# Reshaping a minibinder against a DUF3455 domain-containing protein

The target, a DUF3455 domain-containing protein from Pseudomonadota: MNIRILSGAALVAVLSGCATATASFPPVSVPDALQAPAGHKLSLEVNGTGVQIYVCSPAKANPAQTEWAFKAPEATLTDAAGVVVGKHYAGPTWEGKDGSKVVGEVKAKHDDPAGKAIPWLLLSAKSASGDGVFSRVTFIQRLATEAGNAPADGCTAADLGKEARVPYKALYRFYVAS

The starting design, a 76-residue minibinder: QQQLQQQYQKIVDFGGAAKQLKKLRKMEPNVKTYDMMLQFITVLLQKKKKTGLTDEQKQVLKELLELYYKNRYEPF

Predicted structure:
């Protein structure tokens, strides 16, 4: 019997064969607007943990003011067992340890249901490359986000050009054609 | 340490703002070019506050802000 342990191994081996506990992601209610289209199936699910990076910039709506302008994510991708499987950075790009990559393009967004984190997203694959877990991805979801919003206090003219690195977490789902 | 704002101040003072914007439009968008755009915007905003901008400089500032935001953001 294969032993699948994350929390179970911490249980002091009350069971020698250790639990049939399976590492899995919690269920997530996905808004209709963020559903992958028909003809696409879930291929990979990972956690993203890292930062959303902002740069203090003249405000888009009124350049006499300043705002935190989004720059890029910088995150580690892990599977349900906590094993590192890749990284996430500007593009937005997801890159596997196998060297495969996918670059996304936002198609829809939905405010975080709890109202405290960065929005949930549906992205289409703008490009995909390499030979691996990301090479055939067609759609990407960012779900179950935690934190990552720009600092609420904003920034001032003295801060122009400075970065804020804001911790965040998200669940990422990747789809391929059926 | 770069003295880029001093260079942009001279360019603006000598009527070269529009020419400098054309140079920036031709450059590949990356971290360095976004920093150059930000410094140029900062100089124009400082001049606007101190002495005001000419109509040409107002137009340059508008187009430079559009360039900075068009090519910089990734969706979040």
């Amino acid at each position: 019997m294969n032993i699948r342990i994350l929390s179970g191994a911490a249980l002091v081996a009350v069971l020698s064969g250790c639990a049939t506990a399976t590492a899995s992601f919690p269920p997530v209610s996905v808004p209709d607007a963020l559903q992958a289209p028909a003809g696409h199936k879930l291929s990979l699910e990972v956690n993203g943990t890292g930062v959303q990076i902002y740069v203090c910039s003249p405000a888009k709506a009124n350049p006499a003011q300043t705002e935190w302008a989004f720059k890029a994510p910088e995150a580690t991708l892990t599977d349900a067992a906590g094993v590192v499987v890749g990284k996430h950075y500007a593009g937005p790009t997801w890159e596997g340890k196998d060297g495969s990559k996918v670059v996304g393009e936002v198609k829809a967004k939905h405010d975080d249901p709890a109202g405290k984190a960065i929005p949930w997203l549906l992205l289409s694959a703008k490009s995909a490359s390499g030979d691996g877990v990301f090479s055939r991805v067609t759609f990407i979801q960012r779900l179950a986000t935690e934190a990552g919003n720009a600092p609420a206090d904003g920034c001032t003219a003295a801060d122009l050009g400075k970065e804020a690195r804001v911790p965040y977490k998200a669940l990422y789902r990747f789809y391929v054609a059926s | 340490q770069q003295q880029l704002q001093q260079q942009y101040q001279k360019i603006v003072d000598f009527g070269g703002a529009a020419k400098q914007l054309k140079k920036l439009r031709k450059m590949e968008p990356n971290v360095k070019t976004y920093d150059m755009m930000l410094q140029f915007i900062t100089v124009l905003l400082q001049k606007k506050k101190k002495t005001g901008l000419t109509d040409e400089q107002k137009q340059v500032l508008k187009e430079l802000l559009e360039l900075y935001y068009k090519n910089r953001y990734e969706p979040f």

The site is a set of target strands and their connecting loops. At the start, binder helices 3 and 4 lie against target S57, P58, K60 and P63, with helix 4 also reaching target E67 and A69. The binder ends in a loop that extends toward target F70, V106 and R142. All structures and outcomes here are computational predictions about the interface, not measurements.

## Helix 4

Trial 1 combines L65I and Y69D. Binder L65 rests on target P63, while binder Y69 lies against target K60 and A69 and hydrogen-bonds to target E67 and the P58 backbone. Under these replacements, predicted binding is worse, and the start remains the running best. The variant cannot be placed reliably, so there are no new contacts to read. An aspartate near target E67 may be repelled, and a β-branched isoleucine may fit the helix poorly, but the trial cannot separate the two.

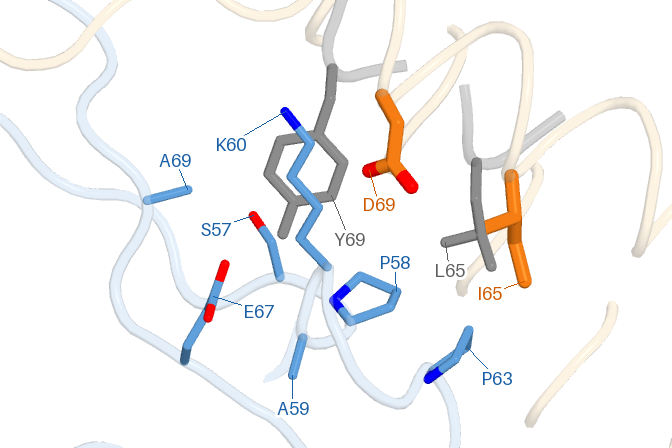
Binder L65I and Y69D near target P58, K60, P63 and E67, with old side chains gray, new ones orange and target residues blue. Only one of the repeated predictions is pictured each time, with dashes for its possible hydrogen bonds; the text counts only contacts that most of the models share.

## The C-terminal loop

Trial 2 makes P75F, replacing a binder proline that touches target V106. The P75F variant is predicted to bind about equally and is set aside. The phenylalanine lies against target K109, while binder Y69 picks up target A59 and binder F76 picks up target L123. The larger ring seems to rearrange the packing without improving it.

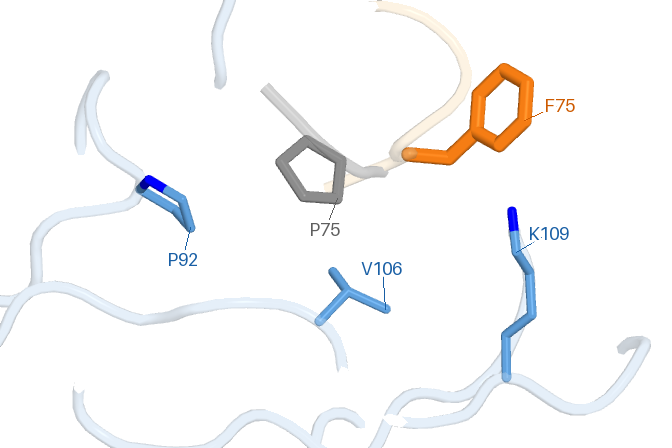
Binder P75F with target P92, V106 and K109.

Trial 3 makes E74F, where the binder's glutamate only grazes target F70. The expected effect is that binding gets neither stronger nor weaker, so the glutamate stays. The new ring also just brushes target F70. Binder Y73 gains contact with target P92 as binder F76 leaves target F70, changes that may cancel.

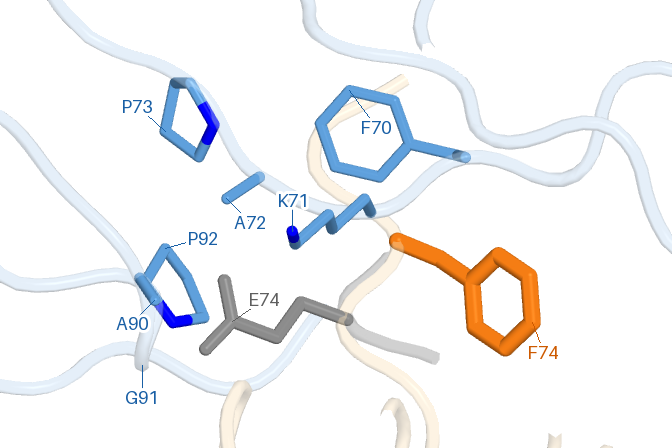
Binder E74F with target F70, K71 and P92.

Trial 4 makes P75L, again replacing the proline beside target V106. With P75L, computed binding comes out about equal to the running best, and the proline is retained. The leucine skims target F70. Binder L38 gains target V55 and binder F76 gains target V106 and L121, but binder Y69 loses its hydrogen bond to target E67, perhaps offsetting the added hydrophobic contact.

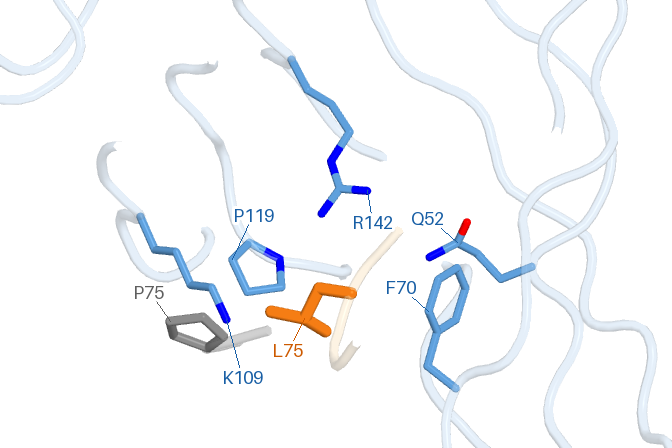
Binder P75L, with the old binder laid onto the new pose, near target F70, K109 and R142.

Trial 5 returns to the binder glutamate at the edge of target F70 with E74Y. In this case, affinity is predicted to stay put, and the running best is still the start. The tyrosine settles against target K109. Since neither aromatic replacement helps, this position is probably too peripheral for a ring to bury much surface.

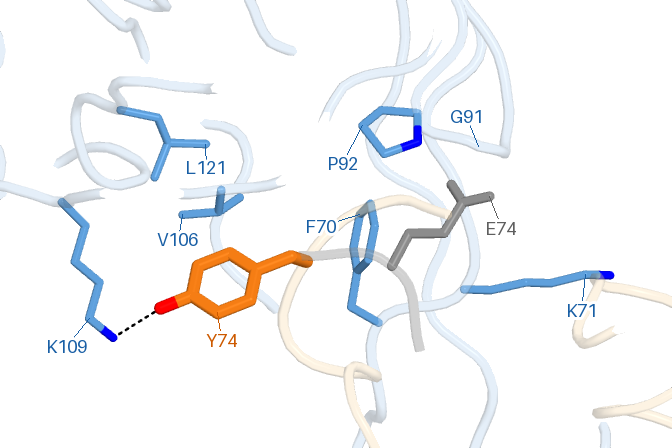
Binder E74Y with target F70, V106 and K109.

Trial 6 makes Y73P, replacing a binder tyrosine in only glancing contact with target E67 and F70. As a result, predicted affinity is gained, and this variant becomes the running best. The proline has no persistent target contact in this model, but the binder shifts its pose. Binder L38 reaches target V55, and the backbone of binder P75 hydrogen-bonds to target K109. Meanwhile binder L45 leaves target P58, and binder Y69 gives up its hydrogen bond to target E67. Proline restricts backbone rotation, so it may hold the loop in a shape that suits the site.

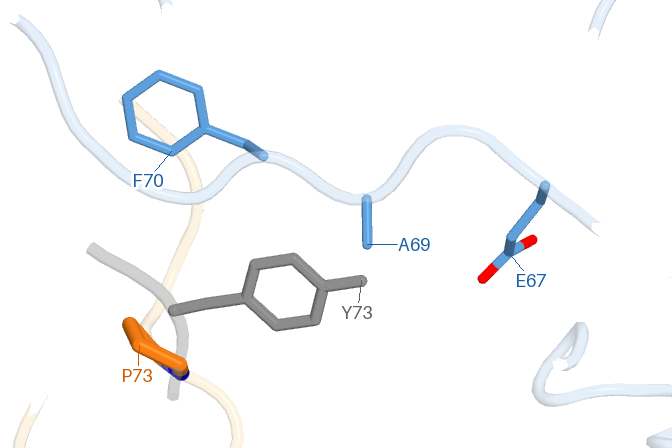
Binder Y73P with target E67, A69 and F70.

## The end of helix 4 and the loop beyond

Trial 7 makes Y69N. In the shifted pose, binder Y69 lies against target A59 and K60 and hydrogen-bonds to the backbone of target P58 and A59. Under Y69N, modelled binding is better, and the replacement is carried forward. The asparagine keeps only the contact with target K60, so the contacts do not explain the gain. A small, neutral side chain may sit more easily here. The aspartate of trial 1 is no clean comparison, because it came with L65I and before the pose shifted.

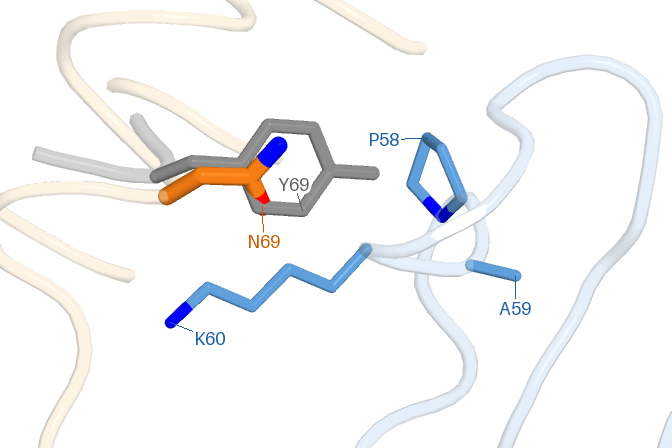
Binder Y69N with target P58, A59 and K60.

Trial 8 makes F76Q at the binder's last residue, which nestles against target F70, P73 and P92 while its backbone hydrogen-bonds to target Q52 and R142. The F76Q variant is expected to bind about equally and is not kept. The glutamine retains contact with target F70 and the backbone bond to target R142. Elsewhere, binder Q1 loses a hydrogen bond to the backbone of target G161, and binder I41 leaves target P58. The retained contacts may matter more than the ring itself.

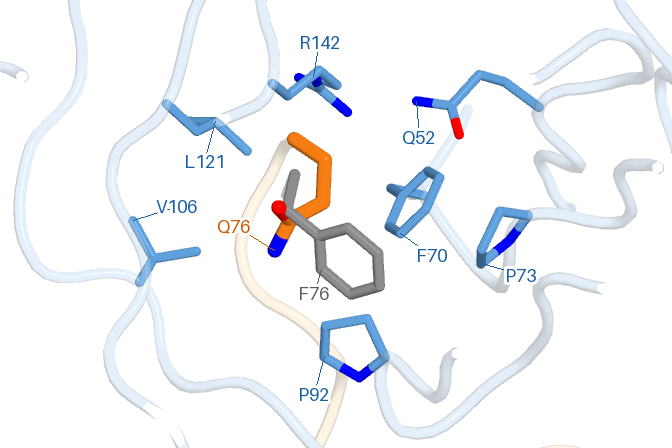
Binder F76Q with target Q52, F70, P73, P92 and R142.

Trial 9 makes R72D in the binder's loop, where the arginine forms a salt bridge with target E67. The predicted effect is that binding gets much weaker, and the arginine stays. No dependable pose emerges. The probable cause is loss of the salt bridge, perhaps compounded by placing one negative charge near another.

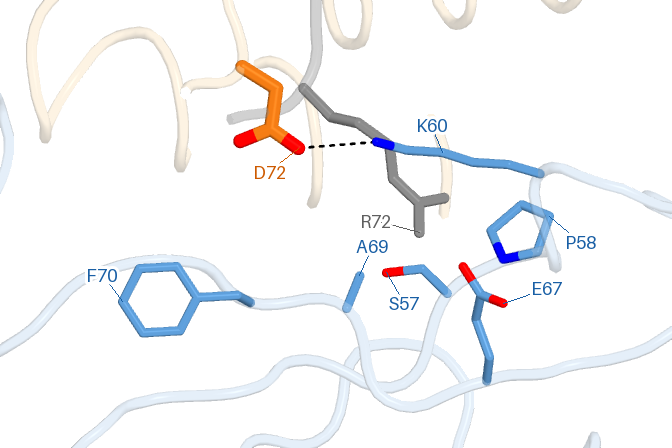
Binder R72D with target K60, E67 and F70.

Trial 10 makes R72H, replacing the same partner of target E67. With R72H, computed binding comes out far weaker than for the running best, which stands. Again the binder cannot be positioned with confidence. Histidine is shorter than arginine and mostly uncharged, so repulsion alone would not account for both trials. Together they suggest a need for positive charge with enough reach.

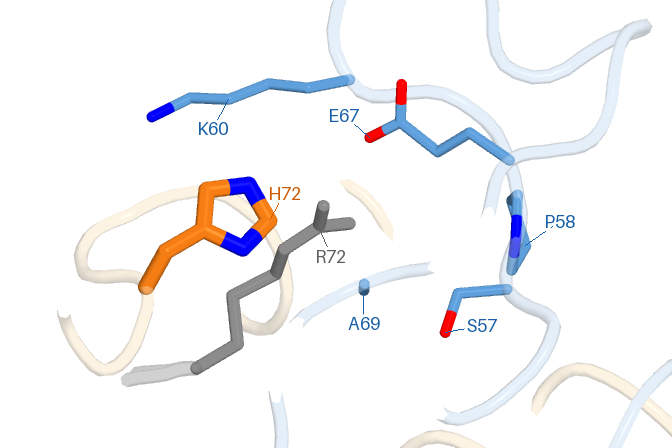
Binder R72H with target K60, E67 and A69.

Trial 11 repeats P75F, now alongside Y73P and Y69N. Here binder P75 rests on target F70 and makes its backbone hydrogen bond to target K109. In this setting, affinity is predicted to decrease, so the proline remains. The phenylalanine touches target V106 and K109, but the hydrogen bond and the target F70 contact are gone, and binder I41 leaves target P58. The same replacement was neutral in trial 2, plausibly because the proline then had neither interaction to lose.

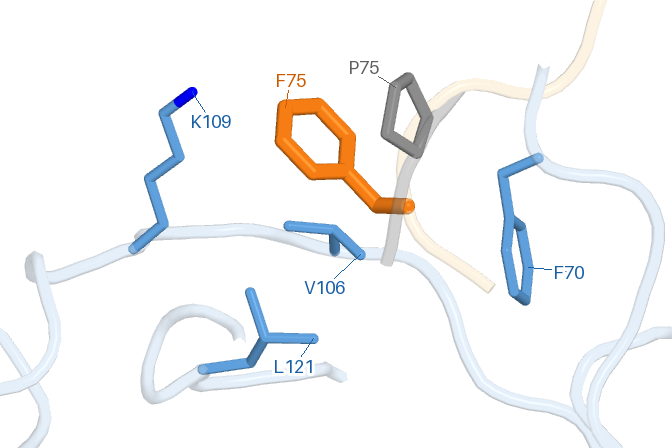
Binder P75F with target F70, V106, K109 and L121.

## Along helices 3 and 4

Trial 12 makes T42I in helix 3, where the binder's threonine scarcely reaches target L160 and G161. As a result of T42I, the model shows a gain in affinity, and the replacement joins the running best. The isoleucine sits against target L160, although binder L38 loses contact with target G161. Isoleucine keeps threonine's β-branching but trades the hydroxyl for a longer nonpolar arm, probably a better match for a leucine.

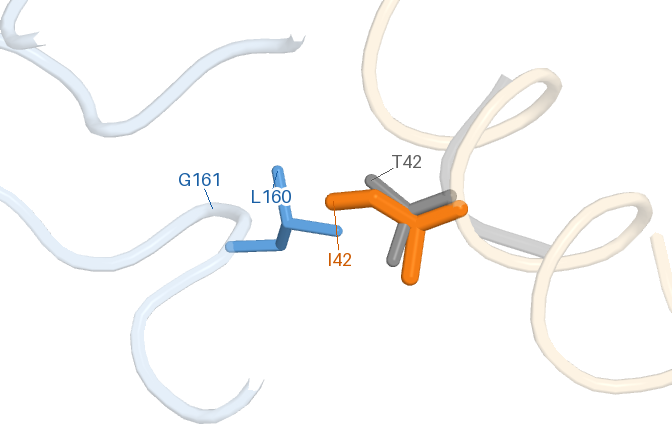
Binder T42I with target L160 and G161.

Trial 13 makes D35E, also in helix 3, where the binder's aspartate brushes target K71. Under D35E, predicted binding is essentially unaffected, and the aspartate is retained. The glutamate finds no lasting target contact. Its extra length apparently does not produce a useful pairing with the lysine.

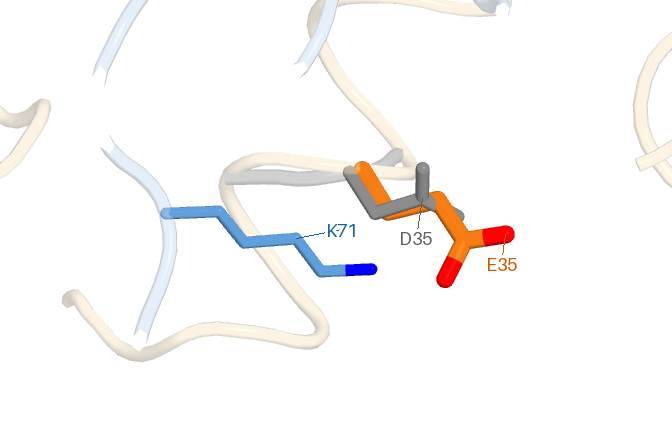
Binder D35E with target K71.

Trial 14 makes L64A in helix 4, at a binder leucine with no consistent target contact. The L64A variant binds about equally in the prediction, so the running best is unchanged. The alanine does not engage the target either, which suggests that the interface has little use for bulk here.

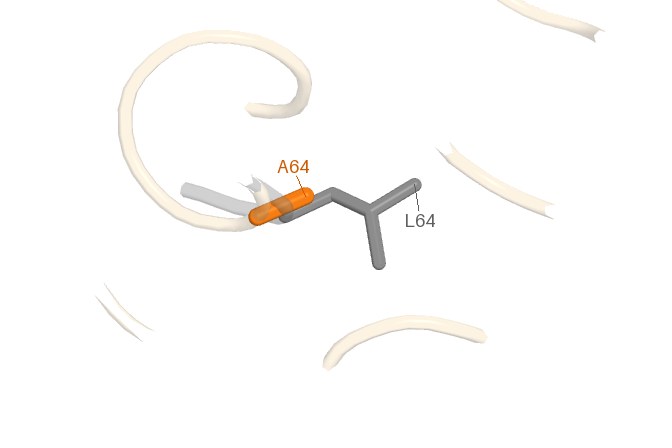
Binder L64A, with no target residue close enough to be drawn.

Trial 15 combines Y34M in helix 3 with L64A; neither original binder residue is steadily in touch with the target. The expected effect of the pair is that binding gets stronger, and both are carried forward. Neither new side chain holds a target contact, so the contacts leave the gain unexplained. Because L64A alone was neutral, the evidence points to Y34M, either by itself or together with the alanine. A flexible methionine might let helix 3 settle more comfortably.

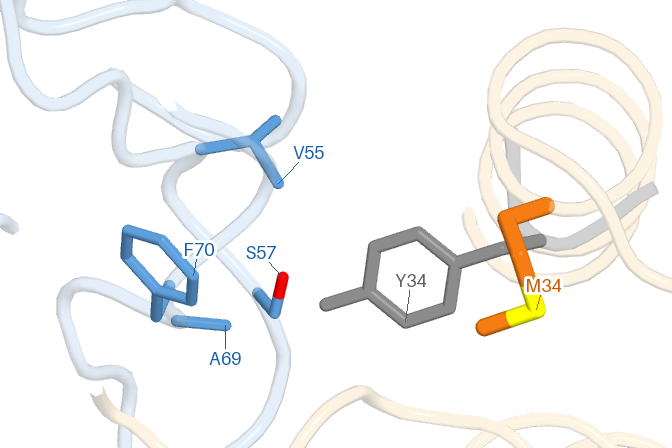
Binder Y34M with target V55, S57, A69 and F70.

## The whole interface

The overall best design carries Y34M, T42I, L64A, Y69N and Y73P: QQQLQQQYQKIVDFGGAAKQLKKLRKMEPNVKTMDMMLQFIIVLLQKKKKTGLTDEQKQVLKEALELYNKNRPEPF

It is predicted to bind far better than the start, and its interface is modelled with confidence.

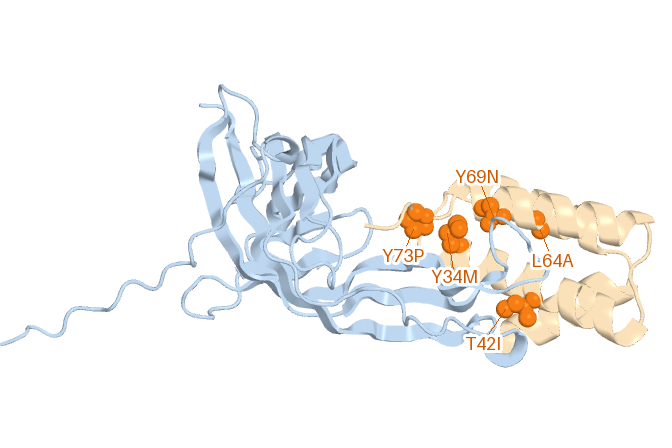
The final complex, with the target pale blue, the binder pale orange and the side chains that differ from the start as orange spheres.

On the helices, the predictions favor a largely nonpolar face: binder L38 against target V55 and S57, binder I42 against target L160, and binder L65 against target P58 and P63. Binder Y68 adds a hydrogen bond to target S57. Of these, only position 42 was varied on its own. The predictions also favor a small, neutral asparagine at binder position 69 beside target K60, and methionine at binder position 34, at least when paired with L64A.

In the binder's loop, they favor arginine at 72 for the salt bridge to target E67, and prolines at 73 and 75. In the final model, binder P73 lies against target F70 and K71, while binder P75 touches target F70 and bonds through its backbone to target K109. Binder F76 covers target F70, P73 and P92 and makes a backbone hydrogen bond to target Q52, though glutamine serves about as well.

Above all, the predictions argue against a shorter acidic or neutral residue at binder position 72. They also disfavor L65I paired with Y69D, and a bulky ring at binder position 75 once the proline is bonded to target K109. Aromatic side chains at binder position 74 offer no predicted benefit in the starting design.